Scientist: What surface does this 94-residue minibinder cover on its target, the pathogenicity locus protein from the Terrabacteria group?

The target is MKSELTKIPGIGNNMAEHLIKAGYPTIESLKGKSPDDVYAADCAAQGVIVDRCALYCYRLALHYADHGGQLPPNKQNWWDWKG

The starting binder is MSEKEVEEILRELAELRAEALAENGGKMDEEKAEEIARKLRKIGFSEDEVDDAFISVYQELSEKYPDYDELFIYGDKEEIEEKMLEKLLKIINR

Predicted starting complex, target first:
């Protein structure tokens, strides 16, 4: 029932649903992708503008997926991924 | 543009973002979002400045809601809106 995507810090059921609808149903499917493309696909799938802080969550999510669940010591929170 | 007009734009932005976060699962009305973006450009506000304000609000709330997604489930629209407006007004109120 619960998506494996919710293992990613900051991603709950709502954001996992966003990712699935955007075409990223698994952590594997996120590997090697661009966070800007994921955000754009999310907005396109929802048919609306998604809150920009979601982009920062997706930057974290892609790093997580690309690095076996490891995050930089200074970027453990989604708000650390603005810049 | 008058200070009152700038304040009204910032109130609309705070409401839109708080509604998206607390009531609409992260989604914004596209027409309203575009209208506000046009108004922000007229007053010289950048997306970076707006994002910094909203991140500051998230950081204050992070003890209650450590995950971004928890705001969609448990967030209080009025609390978020009020805090966001407060941060935005500090940017113009030097």
């Amino acid at each position: 029932m619960k998506s494996e995507l919710t293992k990613i810090p900051g991603i709950g059921n709502n954001m996992a649903e966003h990712l699935i609808k955007a075409g990223y149903p698994t952590i594997e499917s996120l590997k090697g992708k661009s966070p800007d493309d994921v955000y754009a696909a999310d907005c396109a799938a929802q048919g609306v503008i998604v809150d920009r802080c979601a982009l920062y969550c997706y930057r974290l999510a892609l790093h997580y997926a690309d690095h076996g669940g490891q995050l930089p010591p200074n970027k453990q929170n989604w708000w650390d991924w603005k810049g | 543009m008058s200070e009152k007009e700038v304040e009204e734009i910032l109130r609309e932005l705070a409401e839109l973002r708080a509604e998206a976060l607390a009531e609409n699962g992260g989604k914004m009305d596209e027409e309203k979002a575009e209208e506000i973006a046009r108004k922000l450009r007229k007053i010289g506000f950048s997306e970076d400045e707006v994002d910094d304000a909203f991140i500051s609000v998230y950081q204050e709330l992070s003890e209650k809601y450590p995950d971004y997604d928890e705001l969609f489930i448990y967030g209080d629209k009025e609390e978020i809106e009020e805090k966001m407006l407060e941060k935005l007004l500090k940017i113009i109120n030097r």

Colleague: It covers a hydrophobic patch made of target Met15, Cys53, Ala54, Cys57, Trp78 and Trp79. It also meets the target's backbone around Asn14, a loop bearing Ile49 and Asp51, and the positively charged Arg52 and Lys82. Both chains have an Asp51, so I will specify which. All structures and effects on binding here are computed, not measured.

Scientist: With the starting design as the incumbent, what's the predicted binding outcome of changing binder arginine 17 to alanine, methionine 28 to phenylalanine and phenylalanine 72 to glutamate?

Colleague: A reduction. In the incumbent, Arg17 forms a salt bridge with target Asp51, Met28 rests against that aspartate and shares a backbone hydrogen bond with target Ile49, and Phe72 covers target Asn14 and Met15. The mutant cannot be placed reliably, and no single replacement can be blamed.

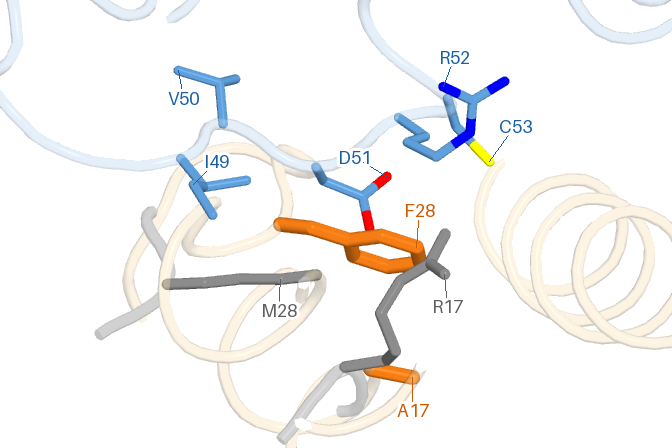
Methionine 28 to phenylalanine and arginine 17 to alanine are overlaid on the earlier pose, with old side chains gray, new ones orange and target residues, including Ile49 and Asp51, blue. Here and below, any dashes link polar atoms that lie close in one sampled model; the discussion ignores those that don't recur across predictions.

Scientist: Does isoleucine 55 to phenylalanine make a better or a worse binder?

Colleague: A worse binder, by prediction. Ile55, on helix 3, nestles against target Tyr56, Trp79 and Lys82. The mutant's binding geometry is uncertain; perhaps a large, flat ring fits poorly where a compact, branched side chain sits.

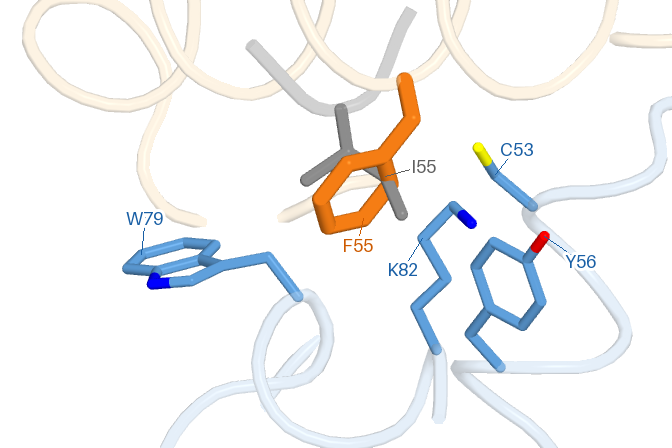
Isoleucine 55 to phenylalanine appears with target Cys53, Tyr56, Trp79 and Lys82.

Scientist: Is the aspartate 48 to glutamine mutant expected to bind less well than the incumbent?

Colleague: Yes, less well. Asp48, also on helix 3, makes a salt bridge with target Lys82. Glutamine can hydrogen-bond but has no charge, so lost attraction is a plausible cause, though there is no dependable model of the mutant complex.

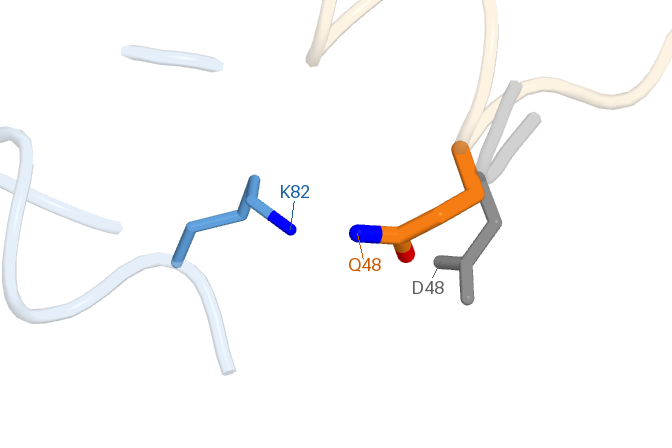
Aspartate 48 to glutamine appears with target Lys82.

Scientist: Which better describes the methionine 84 to phenylalanine mutant, a stronger binder than the incumbent or a weaker one?

Colleague: Neither; its predicted binding is equivalent. Position 84 lies on helix 4, and neither side chain consistently reaches the target. The incumbent keeps methionine.

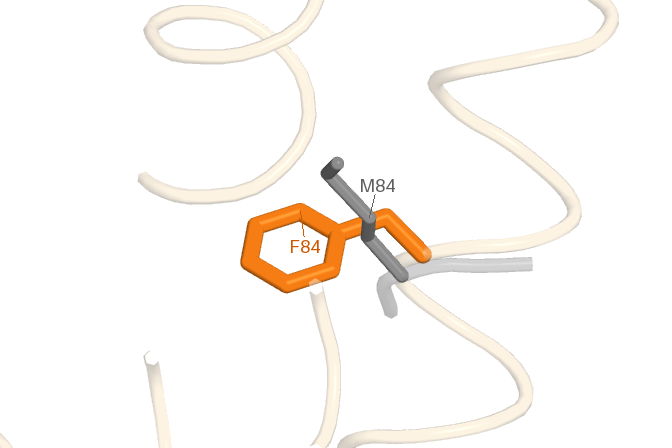
Methionine 84 to phenylalanine appears with no target residue close enough to draw.

Scientist: What's the computed outcome of lysine 27 to glutamine, aspartate 52 to tyrosine and aspartate 69 to histidine?

Colleague: A reduction in binding. Lys27 hydrogen-bonds to target Gln46 and leans on target Val48, while Asp52 pairs with target Lys82. Asp69, in a loop, hydrogen-bonds to the target backbone from Gly12 to Met15. A carboxylate suits the exposed amides at the start of a helix, and histidine may be a poor substitute, but the mutant's placement is unresolved and any of the replacements could contribute.

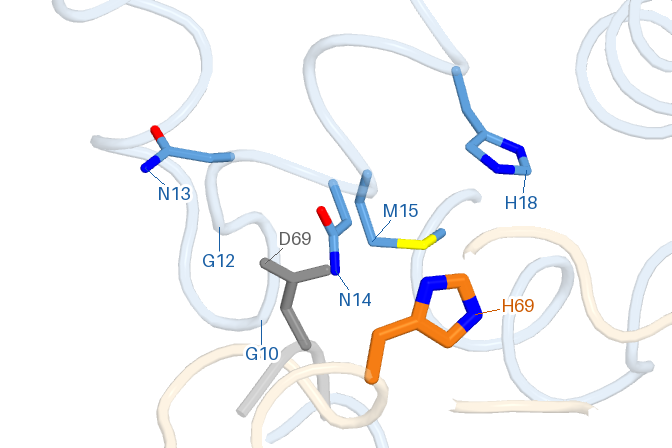
Aspartate 69 to histidine appears with target Gly12, Asn13, Asn14 and Met15.

Scientist: Would you assess whether aspartate 48 to proline, aspartate 52 to leucine, glutamine 59 to glutamate and aspartate 67 to glutamate make a better or a worse binder?

Colleague: A worse one, as modelled. Asp48 and Asp52 both pair with target Lys82, Gln59 lies against target Trp79, and Asp67 only grazes target Gly10. No trustworthy arrangement emerges for the mutant. It removes the lysine's acidic partners, and proline may also distort helix 3.

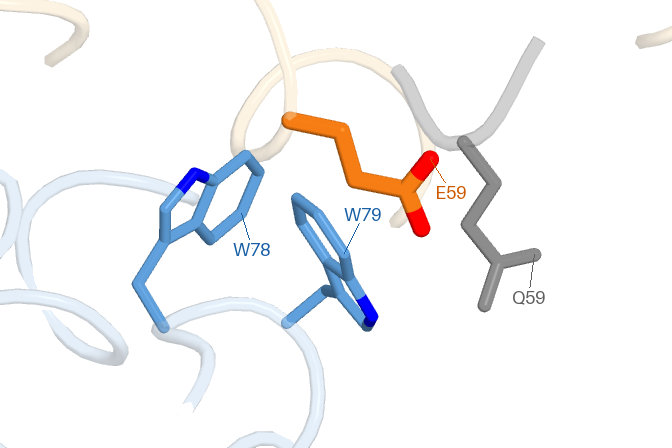
Glutamine 59 to glutamate is overlaid on the earlier pose beside target Trp78 and Trp79.

Scientist: Does the mutant with glutamate 30 to lysine, leucine 71 to isoleucine and phenylalanine 72 to threonine bind less well than the incumbent?

Colleague: No, it is predicted to bind better and becomes the incumbent. Leu71 has no lasting target contact, whereas Ile71 settles against target Asp51, Cys53, Ala54 and Trp78. Thr72 gives up the phenylalanine's packing and just brushes target Asn14, and Lys30 touches target Ile49 as the glutamate does. Nearby, binder Tyr68 loses its contact with target Met15 and its hydrogen bond to target Asp51. The loop seems to rearrange, bringing isoleucine onto the hydrophobic patch, though the credit belongs to the whole set.

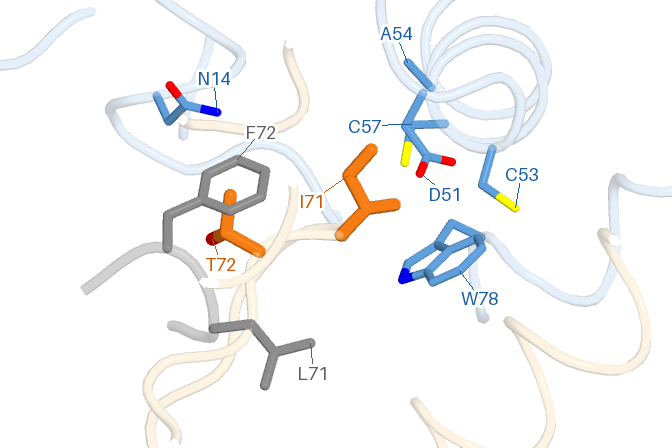
Leucine 71 to isoleucine and phenylalanine 72 to threonine appear near target Asn14, Cys53, Ala54 and Trp78, with the old binder overlaid on the new pose.

Scientist: Is the mutant with only arginine 17 to alanine stronger or weaker than this incumbent?

Colleague: Weaker, by prediction. Arg17 reaches from helix 1 to target Asp51, and alanine has neither the length nor the charge for that salt bridge. Binder Lys27 gains a hydrogen bond to target Gln46 and binder Phe54 meets target Asp51, apparently without making up the loss.

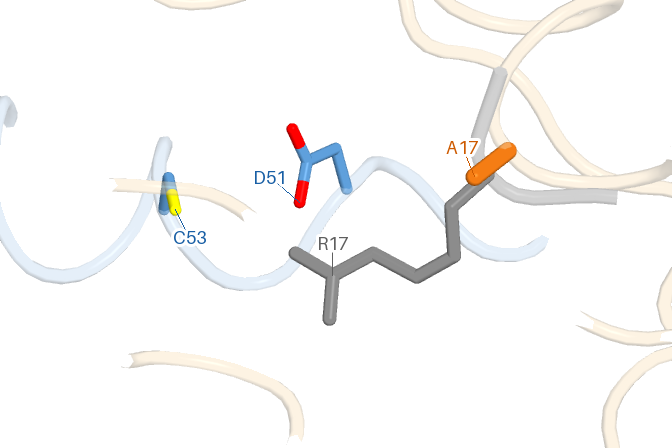
Arginine 17 to alanine appears with target Asp51 and Cys53.

Scientist: What's the binding outcome of methionine 84 to phenylalanine in this background?

Colleague: A predicted improvement, so Phe84 is carried forward. Neither side chain engages the target, but binder Leu21 and Met28 gain contact with target Asp51. The ring may act indirectly through the binder's own packing. Since it makes no real difference in the starting design, its effect seems to depend on the surrounding sequence.

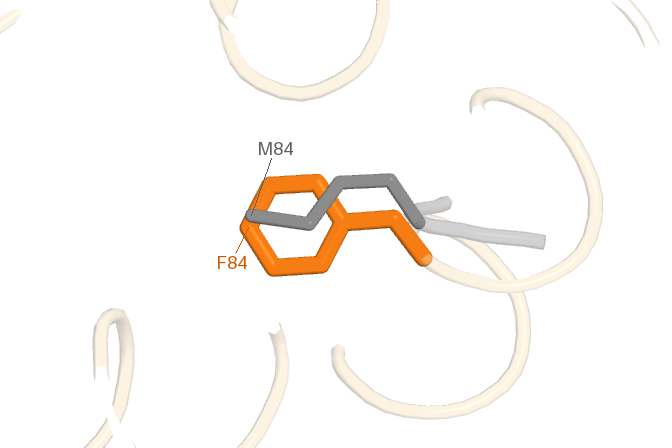
Methionine 84 to phenylalanine is shown with no target residue in drawing range.

Scientist: Does phenylalanine 54 to tyrosine turn this into a better or a worse binder?

Colleague: Neither; it stays comparable in the prediction. Phe54, on helix 3, has no regular target partner in the incumbent, while Tyr54 lies against target Cys53 and Trp78. Added contact need not bring a gain, and the incumbent stands.

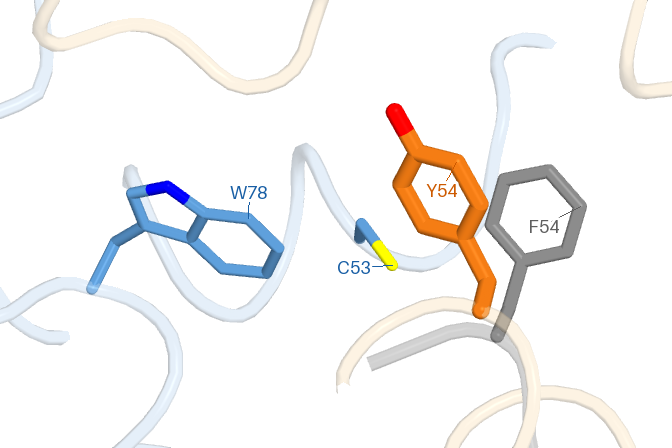
Phenylalanine 54 to tyrosine appears with target Cys53 and Trp78.

Scientist: Is the leucine 61 to phenylalanine mutant expected to bind less well?

Colleague: No, just as well. Neither side chain at this helix 3 position holds on to the target. Binder Tyr58 picks up a hydrogen bond to target Trp78 with no evident benefit, and the replacement is not kept.

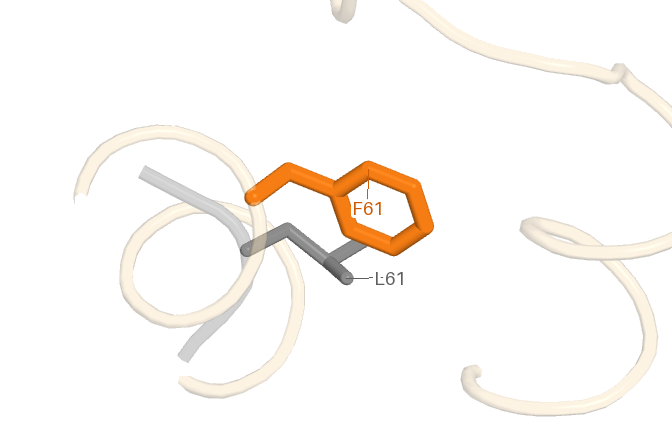
Leucine 61 to phenylalanine appears with no target residue near enough to draw.

Scientist: With Phe84 in place, does arginine 17 to alanine give a stronger binder or a weaker one?

Colleague: A weaker one, as computed. The salt bridge to target Asp51 disappears again. Binder Leu21 also loses contact with that aspartate, Gly25 its hydrogen bond to target His18, and Glu47 its packing against target Arg52, although binder Phe54 and Asp69 gain contacts. The arginine may help seat the surrounding interface.

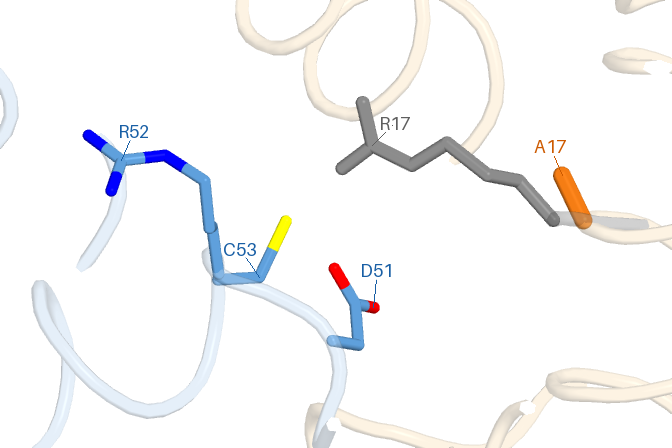
Arginine 17 to alanine appears with target Asp51, Arg52 and Cys53.

Scientist: What's the predicted outcome of changing the binder's own aspartate 51 to glutamine?

Colleague: A large reduction in binding. This helix 3 aspartate forms a salt bridge with target Arg52 and both touches and hydrogen-bonds to target Tyr56. The mutant has no convincing docked position. A longer, neutral side chain probably cannot supply the same charge and geometry.

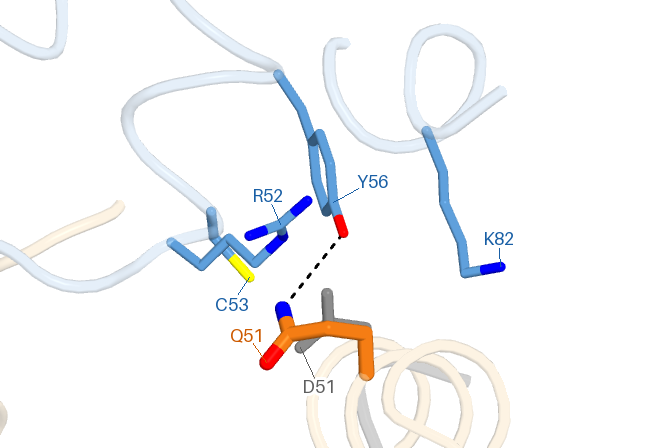
Binder aspartate 51 to glutamine appears with target Arg52, Cys53, Tyr56 and Lys82.

Scientist: Do alanine 33 to leucine, glutamate 34 to alanine, aspartate 48 to isoleucine and glutamine 59 to histidine make a better or a worse binder?

Colleague: A far worse binder, by prediction. Leu33 and His59 preserve contact with target Ile49 and Trp79 respectively, while Ala34 loses a glancing touch on Ile49. Ile48 trades the salt bridge with target Lys82 for contact with target Gly83, and binder Ile71 comes away from target Met15, Cys53 and Ala54. Lost charge pairing and lost hydrophobic packing could both matter, but the replacements' effects cannot be separated.

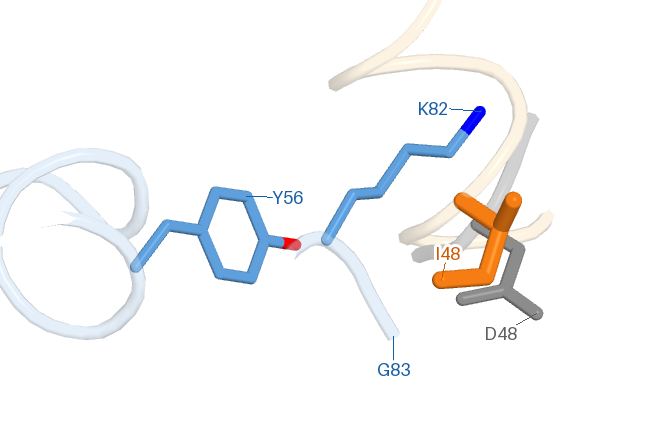
Aspartate 48 to isoleucine appears with target Tyr56, Lys82 and Gly83.

Scientist: Does the isoleucine 71 to glutamate mutant bind less well than the incumbent?

Colleague: Yes, far less well in the prediction. Ile71 now sits among target Met15, Cys53, Ala54, Cys57 and Trp78. The mutant cannot be positioned with any certainty, which fits the cost of taking a carboxylate out of water and into a nonpolar site.

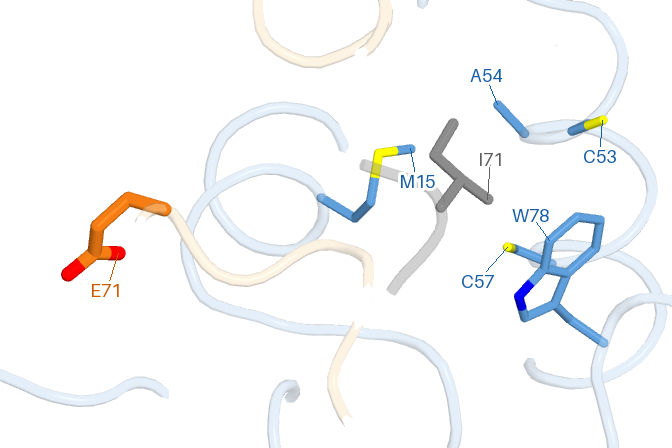
Isoleucine 71 to glutamate is overlaid on the earlier pose among target Met15, Cys53, Ala54, Cys57 and Trp78.

Scientist: Which describes the mutant with arginine 17 to alanine, methionine 28 to phenylalanine and isoleucine 91 to phenylalanine, stronger or weaker?

Colleague: Much weaker, as modelled. The Arg17 salt bridge is removed, and a rigid ring replaces the flexible Met28 lying against target Ile49 and Asp51. Ile91, on helix 4, is outside the interface. Losing the arginine is unfavorable by itself, but without a reliable complex the other replacements' roles remain unclear.

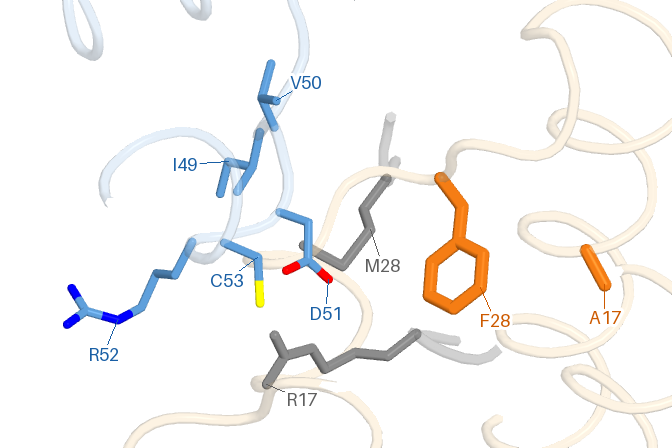
Methionine 28 to phenylalanine and arginine 17 to alanine are overlaid on the earlier pose beside target Ile49 through Cys53.

Scientist: What's the binding outcome of tyrosine 68 to methionine?

Colleague: A large predicted improvement, and this mutant becomes the incumbent. Tyr68 covers the hydrophobic patch in the starting design, but by now has no persistent target contact, and neither does Met68. Binder Glu70 gains a hydrogen bond to the backbone of target Asn14, and binder Asp48 switches its salt bridge from target Lys82 to Arg52. Methionine may let the loop settle differently, but the contacts do not explain so large a gain.

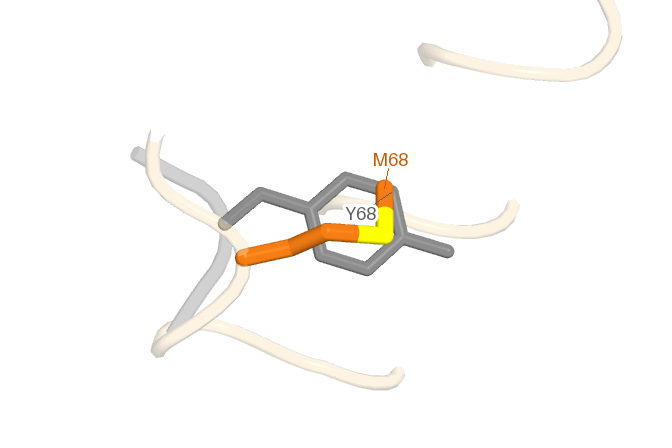
Tyrosine 68 to methionine appears with no target residue close enough to draw.

Scientist: Would you assess whether valine 50 to isoleucine, phenylalanine 54 to tyrosine, leucine 61 to phenylalanine and lysine 83 to isoleucine make a better or a worse binder?

Colleague: A better binder, by prediction, and all are carried forward. Among the old and new side chains, only Tyr54 steadily touches the target, at Cys53. Binder Asp48 returns to target Lys82, Gln59 leaves target Trp79, and Glu70 loses its bond to the backbone of target Asn14. Tyr54 and Phe61 each make little difference alone in an earlier incumbent, so the gain may come from the isoleucines, the combination or the changed background.

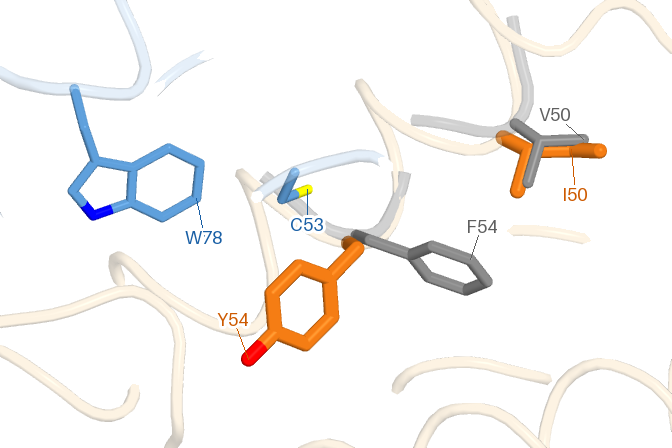
Phenylalanine 54 to tyrosine and valine 50 to isoleucine appear with target Cys53 and Trp78.

Scientist: Is the mutant with arginine 17 to alanine, methionine 28 to glutamine and glutamate 47 to aspartate expected to bind less well than the incumbent?

Colleague: Yes, far less well. Ala17 loses the salt bridge to target Asp51. Gln28 keeps the backbone hydrogen bond to target Ile49, but not methionine's packing against that residue and target Asp51. Asp47 still touches target Arg52 without glutamate's salt bridge, perhaps because it is shorter. Each loss may contribute.

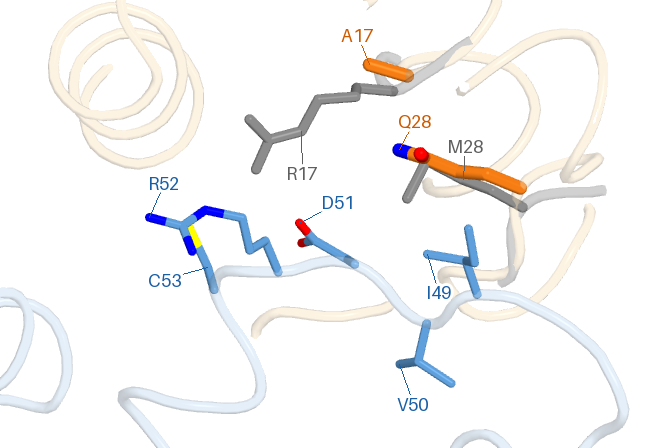
Methionine 28 to glutamine and arginine 17 to alanine appear with target Ile49 through Cys53.

Scientist: Which design is best overall?

Colleague: The one carrying Lys30, Ile50, Tyr54, Phe61, Met68, Ile71, Thr72, Ile83 and Phe84. It is predicted to bind far better than the start, and its interface is modelled with confidence.

Its sequence is MSEKEVEEILRELAELRAEALAENGGKMDKEKAEEIARKLRKIGFSEDEIDDAYISVYQEFSEKYPDMDEITIYGDKEEIEEIFLEKLLKIINR

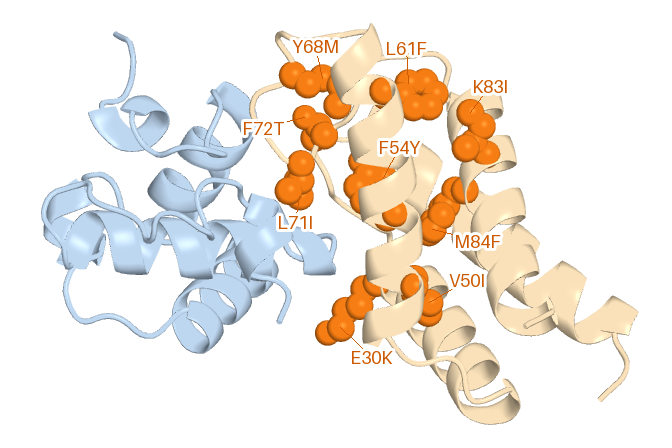
The whole final complex shows the target in pale blue and the binder in pale orange, with side chains that differ from the start as orange spheres.

Scientist: What does this target want from a binder?

Colleague: The predictions favor hydrophobic packing bordered by matched charges. Binder Ile71 covers the patch around target Met15, Cys53 and Trp78, while binder Ile55 and Tyr58 lie against target Trp78 and Trp79. The charges best supported by single replacements are binder Arg17 facing target Asp51, binder Asp51 facing target Arg52 and Tyr56, and binder Asp48 within reach of target Lys82 or Arg52.

The final model also pairs binder Glu47 with target Arg52 and binder Asp52 with target Lys82, lays binder Met28 along target Ile49, and bonds binder Glu70 to the backbone of target Gly12 and Met15, though no mutant isolates those roles.

The predictions argue against removing the charge at binder positions 17, 48 or 51, putting phenylalanine at 55, or placing an acid at 71. They also favor Met68 and, in a suitable background, Phe84, so positions without direct target contact deserve attention too.